Mutating a minibinder against an SCP2 domain

A phenylalanine on one of the target's helices marks this site, with glutamine, arginine, leucine and aspartate close by and a largely nonpolar patch alongside. The target is an SCP2 domain-containing protein from Actinomycetota, and the binder has 87 residues. Nothing here is measured: every structure and every effect on binding comes from a computer prediction.

Target sequence: MANFLTDEWFDAMIERAAGTIASPVITMTLQQTVTTDSTVVWHTIIAGGTVQIVRGEAATADVRLVTNLATAKGINDGTVSAQRAFLDGELQIGGDLNALMAAREALAGLTLFTP

Starting binder: MSKFKKFLKKFIGNDFLAIVFAAQIPGGRKKLKKMADEGPSKENLKKLKEEIKEYFPDEDPDEIIFAFAVYFLDLSEEKAKELLDLN

Co-folded model of the target and the binder:
């Protein structure tokens, strides 16, 4: 995988999302924010049996996930436990969490928590 | 494979499921953080398990509290079973 949060990393994630097949009855938009001086935002749209990753803020999001840069890098490279980061308040998640659970299979290869 | 290992595979295979359950319990993050910092007791885990039953009536509360013990409280599977009175 390309270096985390670079243009190349996003290009790879967008391509992987486009190759993912989801259940056609699942509809959910997940917004992910990594707080840094420039703050990085993207969102994942699951709808109509497909998955799409789009850079930037969503107009609306069902679920929002927020981390700081050091935490996001650590989760991405496997040196930080996502569960521990959540307990410490360094990973925050909110919104329609039942919709997120329903979408979990479509997100399995695309999650921020992939070691 | 024991019931608990199969349940843990479910959580490991979906990186955020334990977090999603914990986030849906009012004050769940703070309660788990306090238990992690101070050490869990049978009594405070029993109270948390009753909340799990309330918020997730269609889920197996033993599976969820076990996942909390292993993933948030860093207990071994054996210590978690002992503290939770599970087989």
């Amino acid at each position: 995988m390309a270096n985390f949060l670079t243009d190349e990393w996003f290009d790879a994630m967008i391509e992987r999302a486009a190759g993912t097949i989801a259940s056609p009855v699942i509809t959910m938009t997940l917004q992910q924010t990594v707080t840094t001086d420039s703050t990085v935002v993207w969102h994942t749209i699951i709808a109509g049996g497909t998955v799409q990753i789009v850079r930037g803020e969503a107009a609306t999001a069902d679920v929002r996930l927020v981390t700081n840069l050091a935490t996001a890098k650590g989760i991405n490279d496997g040196t930080v436990s996502a569960q521990r980061a959540f307990l410490d308040g360094e990973l925050q998640i909110g919104g329609d969490l039942n919709a997120l659970m329903a979408a979990r299979e479509a997100l399995a290869g695309l999650t921020l928590f992939t070691p | 494979m024991s019931k608990f290992k199969k349940f843990l595979k479910k959580f490991i295979g979906n990186d955020f499921l334990a977090i999603v359950f914990a986030a849906q319990i009012p004050g769940g993050r703070k309660k788990l953080k306090k238990m992690a910092d101070e050490g869990p007791s049978k009594e405070n885990l029993k109270k948390l398990k009753e909340e799990i039953k309330e918020y997730f009536p269609d889920e197996d509360p033993d599976e969820i509290i076990f996942a909390f013990a292993v993933y948030f409280l860093d207990l071994s599977e054996e210590k978690a079973k002992e503290l939770l009175d599970l087989n």

At the start, the binder's second helix lies across target F86, L100 and M101, while its third and fifth helices meet target L87. Binder K33 and D37 form salt bridges with target D88 and R84, respectively. Each variant is made from the best design so far and compared with it.

The first variant changes I to W at position 19, where the isoleucine rests on target A82, Q83 and F86. With it in place, the binder is predicted to bind much worse. The tryptophan also reaches target L91, I93 and F113, but binder D15 and F21 lose contacts. The large ring probably disturbs how the helix sits.

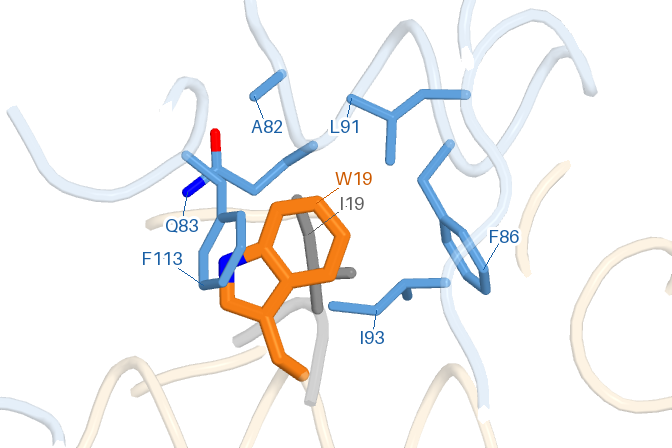
I to W at position 19 near target A82, Q83 and F86, with the old side chain gray, the new one orange and target residues blue. These views use one predicted model apiece and draw its polar contacts as dashes; the text counts only contacts that most of the models share.

The next variant pairs D to K at position 15 with R to L at position 29. D15 makes a backbone hydrogen bond with target Q83, while R29 lies on target F86 and L87 and hydrogen-bonds to the L87 backbone. The modelled complex is strongly destabilized, and no reliable binding position emerges. Either the charge reversal or the loss of arginine could be responsible.

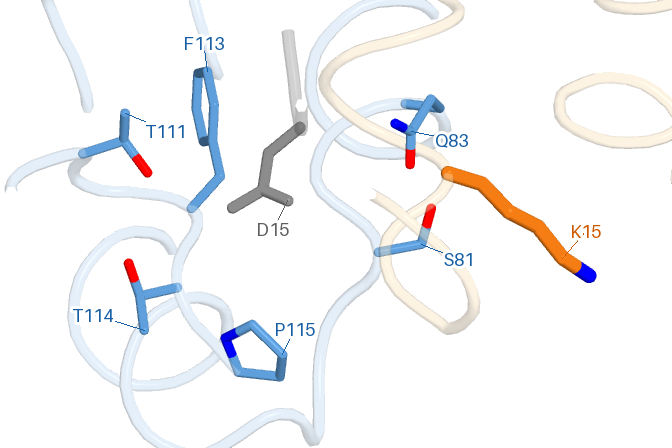
D to K at position 15, overlaid on the earlier pose, near target S81, Q83 and T111.

Y to L at position 71 replaces a tyrosine that only grazes target Q83. Predicted binding goes up, and this becomes the best design so far. The leucine also just grazes Q83, but binder N14 gains a hydrogen bond to the backbone of target A108 and D15 settles on target A82, while some other contacts lapse. The benefit looks indirect, perhaps because a smaller side chain lets the neighboring helix reseat.

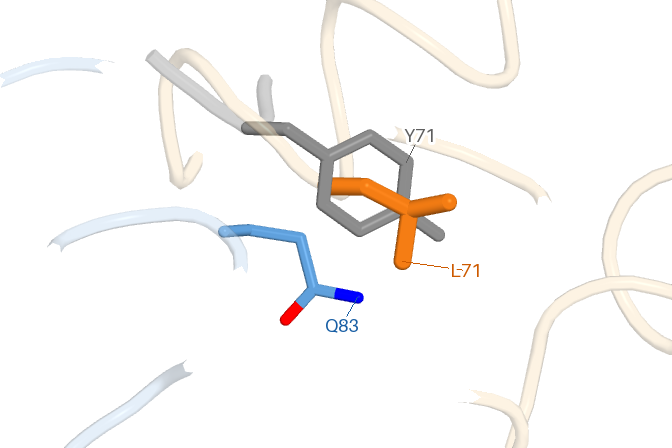
Y to L at position 71, beside target Q83.

I to K at position 19 comes with F to D at position 21. The isoleucine touches target A82 and F86, and the phenylalanine covers target M101 and R104. With both in place, the binder is expected to bind far worse. It adopts a different pose, with K19 brushing target G95 and D96 and D21 finding no stable partner. Burying charges on this nonpolar face is probably costly.

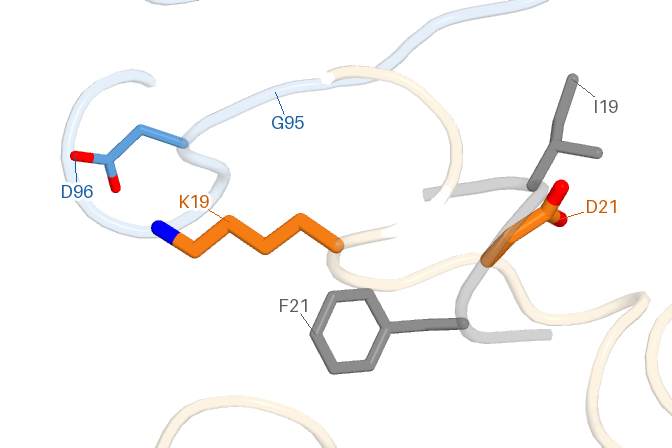
I to K at position 19 and F to D at position 21, with the old binder overlaid on the new pose, and target G95 and D96.

A to L at position 36 enlarges a residue that lightly touches target R84 and L87. This greatly destabilizes the computed complex, leaving no dependable pose. There may be room here for only a small side chain.

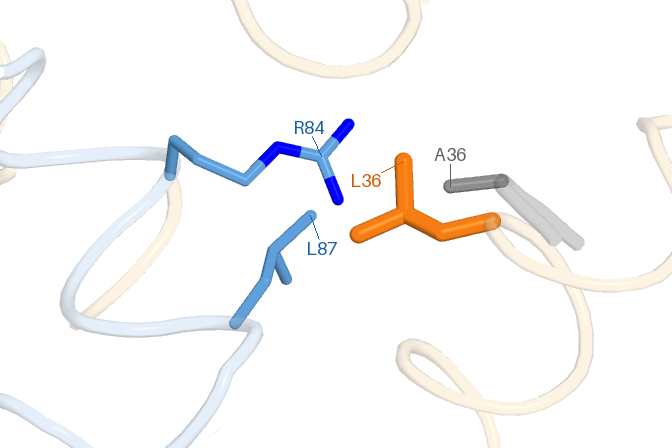
A to L at position 36, overlaid on the earlier pose, near target R84 and L87.

R to A at position 29 is combined with L to V at position 32, shortening two side chains that rest on target L87. Predicted binding drops sharply. Both still touch L87, but position 29 loses target F86 and its hydrogen bond, and binder K33 slips off L87. Thinner cover around L87 is a likely cause.

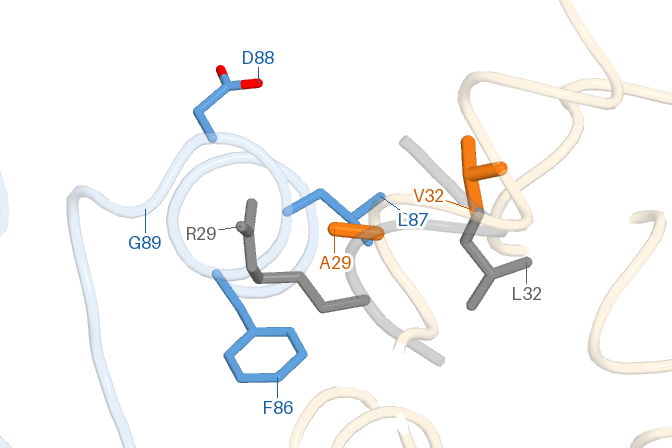
R to A at position 29 and L to V at position 32, near target F86, L87 and D88.

L to Y at position 71 restores the tyrosine near target Q83, and F to L at position 72 removes a ring lying on target Q83 and L87. This variant is predicted to bind much more weakly. The pose shifts, L72 misses L87, and binder N14 leaves target A108. Undoing the earlier gain and uncovering L87 may both contribute.

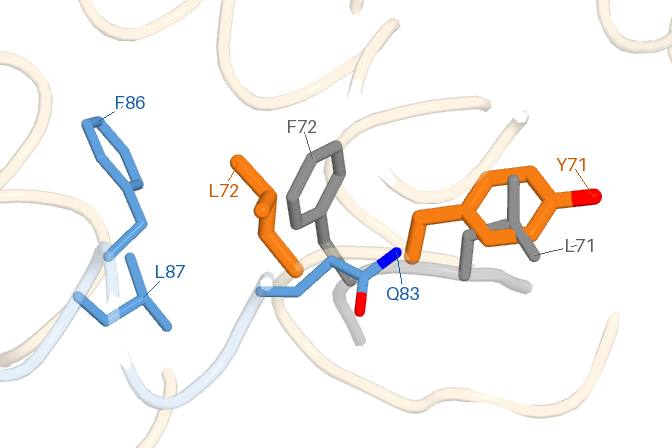
L to Y at position 71 and F to L at position 72, near target Q83, F86 and L87.

L to F at position 71 alone replaces the leucine at the edge of target Q83. The modelled complex is destabilized. The ring scarcely touches Q83, and binder N14 again loses target A108. Since phenylalanine and tyrosine both trail leucine, the problem is probably the ring rather than the hydroxyl.

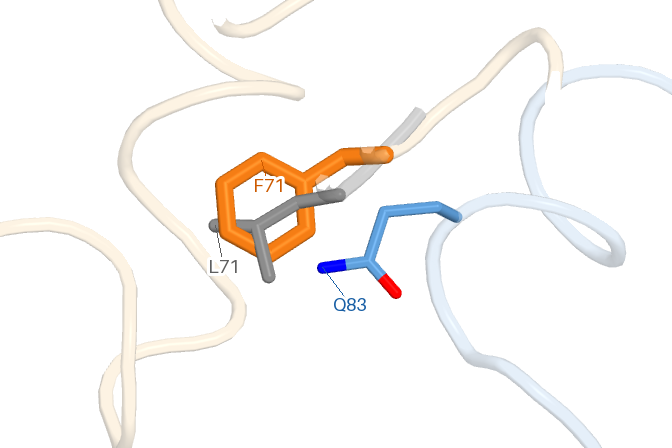
L to F at position 71, beside target Q83.

R to K at position 29 swaps the arginine on target F86 and L87, and A to K at position 36 replaces the alanine near target R84 and L87. Computed binding falls steeply. K29 keeps the packing but not the hydrogen bond, and K36 presses against R84. Bulk and like charge at position 36 could hurt, as could the missing bond.

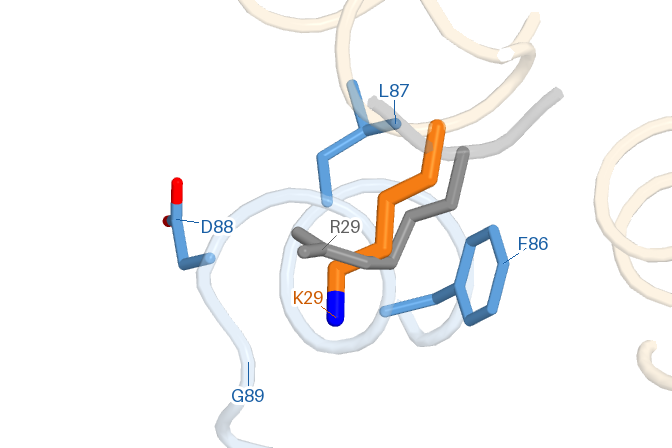
R to K at position 29, near target F86, L87 and D88.

Next come L to I at position 17, which touches target R104, and A to M at position 22, beside target F86. With these in place, the binder is expected to bind far worse. Both keep their partners and I17 adds target M101, but binder N14 loses target A108 and F16 loses target L110. Branching or added bulk may displace the helix, though the contacts do not settle it.

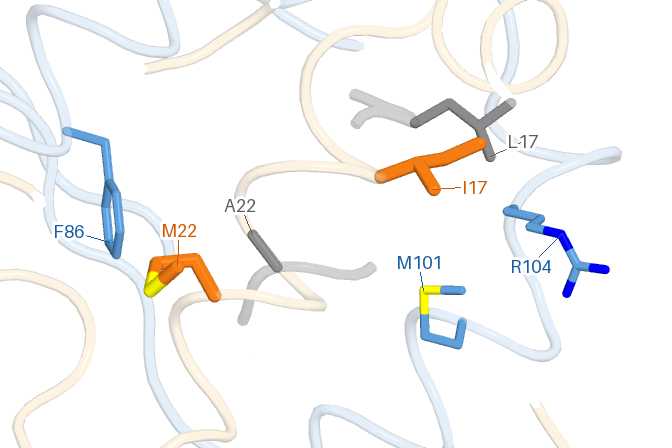
L to I at position 17 and A to M at position 22, near target F86, M101 and R104.

I to Y at position 19, over target A82 and F86, is paired with K to H at position 33, which touches target L87 and forms a salt bridge with D88. The predicted complex is severely destabilized, with no trustworthy pose. A ring at position 19 may again be too large, and a mostly neutral histidine is unlikely to keep the salt bridge.

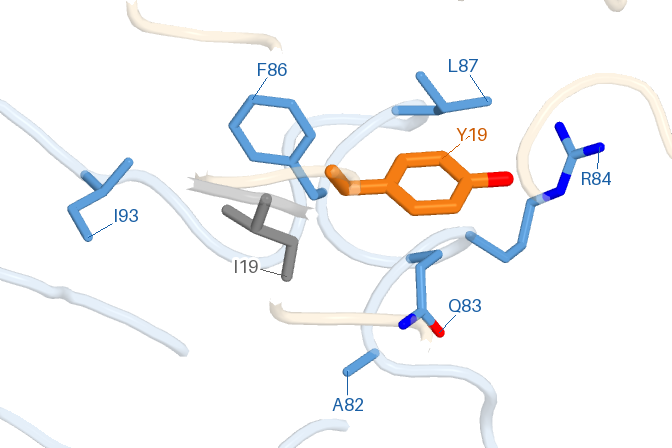
I to Y at position 19, overlaid on the earlier pose, near target A82, Q83 and F86.

F to M at position 16 accompanies R to F at position 29. The original phenylalanine sits among target L30, L107, L110, T111 and L112, and the arginine grips target F86 and L87. Predicted binding goes down. M16 retains only L107 and L112, while F29 packs as before but cannot supply the hydrogen bond. Either loss could explain the decline.

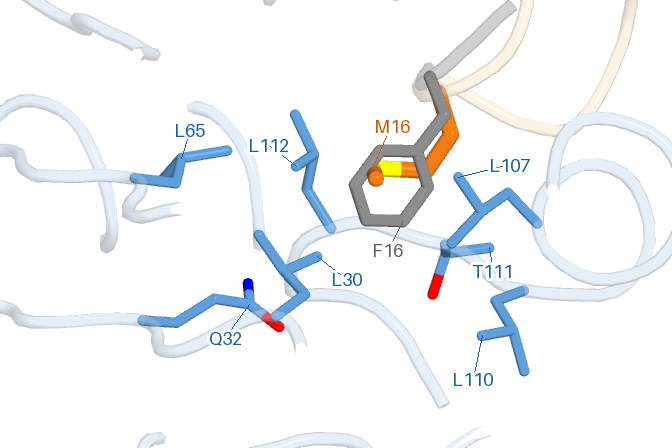
F to M at position 16, among target L30, L107, L110 and L112.

N to M at position 14 and R to V at position 29 replace side chains that hydrogen-bond to the target backbone, at A108 and L87 respectively. The binder is modelled as binding much worse. The pose shifts, M14 merely skims target Q83, and V29 keeps only its packing. Losing polar anchors at opposite ends of the site probably lets the binder slide.

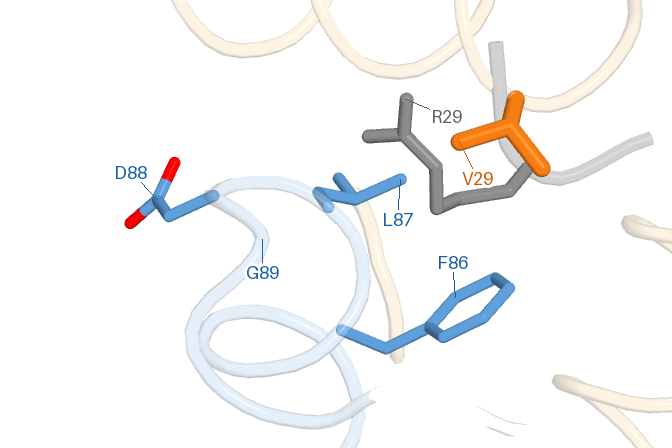
R to V at position 29, near target F86, L87 and D88.

F to L at position 16, in the patch around target L107 and L112, comes with A to S at position 18, which barely reaches target Q83. The pair stabilizes the computed complex and is carried forward. L16 keeps just L107 and L112, while S18 and binder D15 both hydrogen-bond to Q83. These bonds may drive the gain, although neither mutation is tested alone. Evidently position 16 can do without a ring.

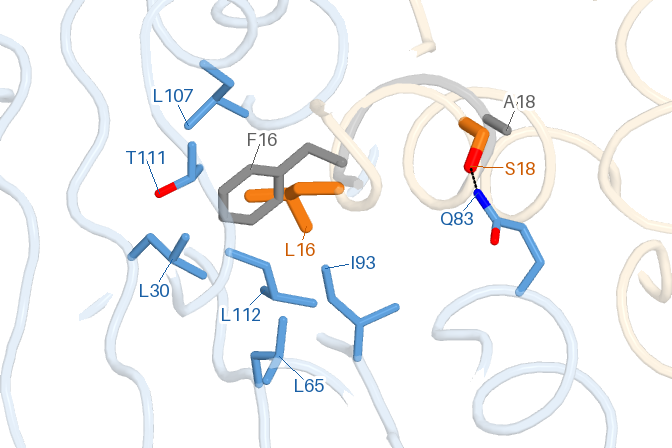
F to L at position 16 and A to S at position 18, near target Q83, L107 and L112.

D to P at position 15 changes a residue that touches target A82 and hydrogen-bonds to Q83, and V to A at position 20 trims one lying on target L100 and M101. Predicted binding rises, giving a new best design so far. P15 sits against target A82 and L112, A20 keeps L100, and binder N14 moves from target A108 to L110 and T111. Proline often suits the start of a helix and alanine may allow a closer fit, but their shares cannot be separated.

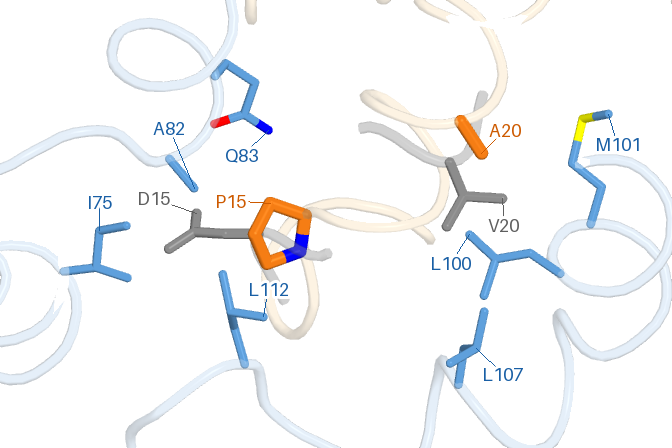
D to P at position 15 and V to A at position 20, near target A82, L100 and L112.

G to Q at position 13, lightly touching target L110 to L112, is paired with Q to T at position 24, which hydrogen-bonds to target N98 and lies on M101. The binder is expected to bind about the same, and the pair is not kept. Q13 bonds to the backbone of target A108 and L110, while T24 keeps M101 but loses N98. The gain and loss may cancel.

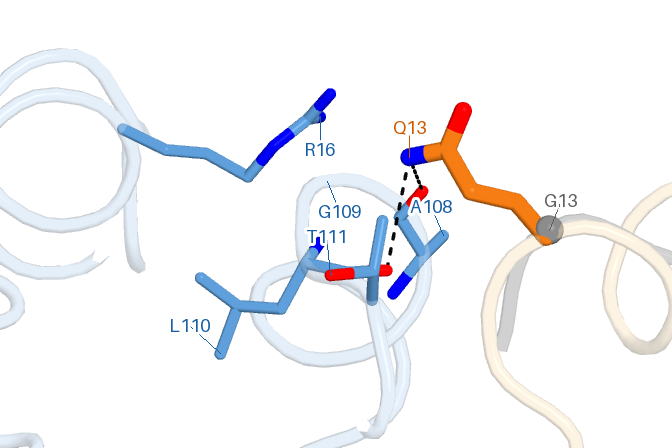
G to Q at position 13, near target A108, L110 and T111.

S to E at position 18 replaces the serine that hydrogen-bonds to target Q83. This destabilizes the modelled complex. Glutamate keeps the bond, but binder N14 and L16 lose contacts with the target loop from L110 to L112. The longer, charged side chain may nudge the helix out of place.

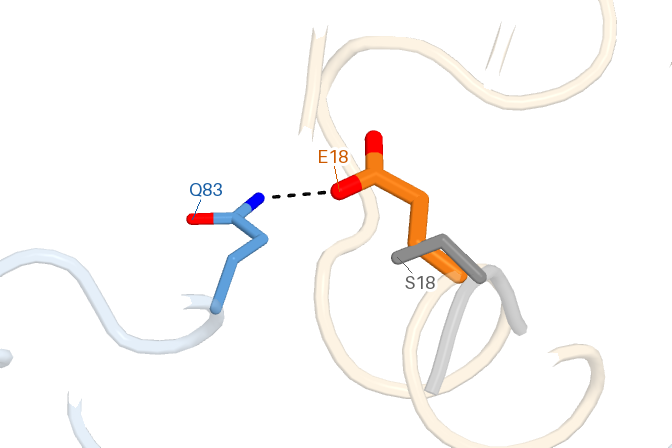
S to E at position 18, beside target Q83.

The best design overall carries D to P at position 15, F to L at 16, A to S at 18, V to A at 20 and Y to L at 71. It is predicted to bind far better than the start, with a confidently modelled interface.

Final binder: MSKFKKFLKKFIGNPLLSIAFAAQIPGGRKKLKKMADEGPSKENLKKLKEEIKEYFPDEDPDEIIFAFAVLFLDLSEEKAKELLDLN

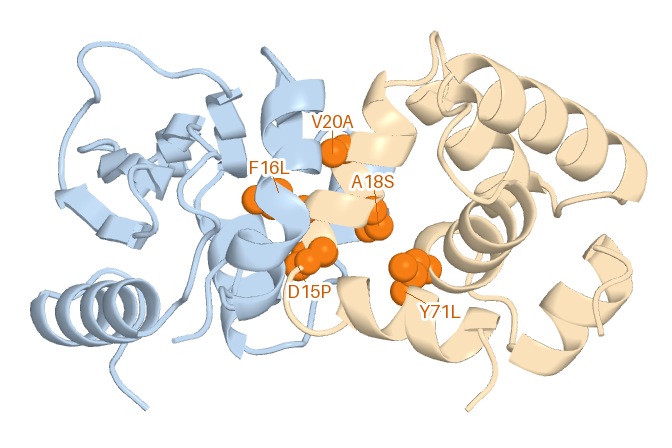
The whole final complex, with the target pale blue, the binder pale orange and side chains that differ from the start as orange spheres.

The predictions favor a binder that covers target F86 and L87 closely, using a medium nonpolar side chain at I19, a ring at F72 and an arginine at position 29 that both packs and bonds to the backbone. Every variant lacking that arginine fares worse, though each also carries another mutation. The favored second helix has compact nonpolar residues, P15, L16 and A20, toward target A82, L112 and L100, and L17 and F21 over target M101. Binder N14 and a small polar S18 supply hydrogen bonds, while K33 and D37 complement target D88 and R84.

The predictions disfavor rings at binder positions 19 and 71, bulk at 36, glutamate at 18 and charges on the nonpolar face. On this target, extra contacts from one side chain appear to count for less than keeping the whole helix well seated.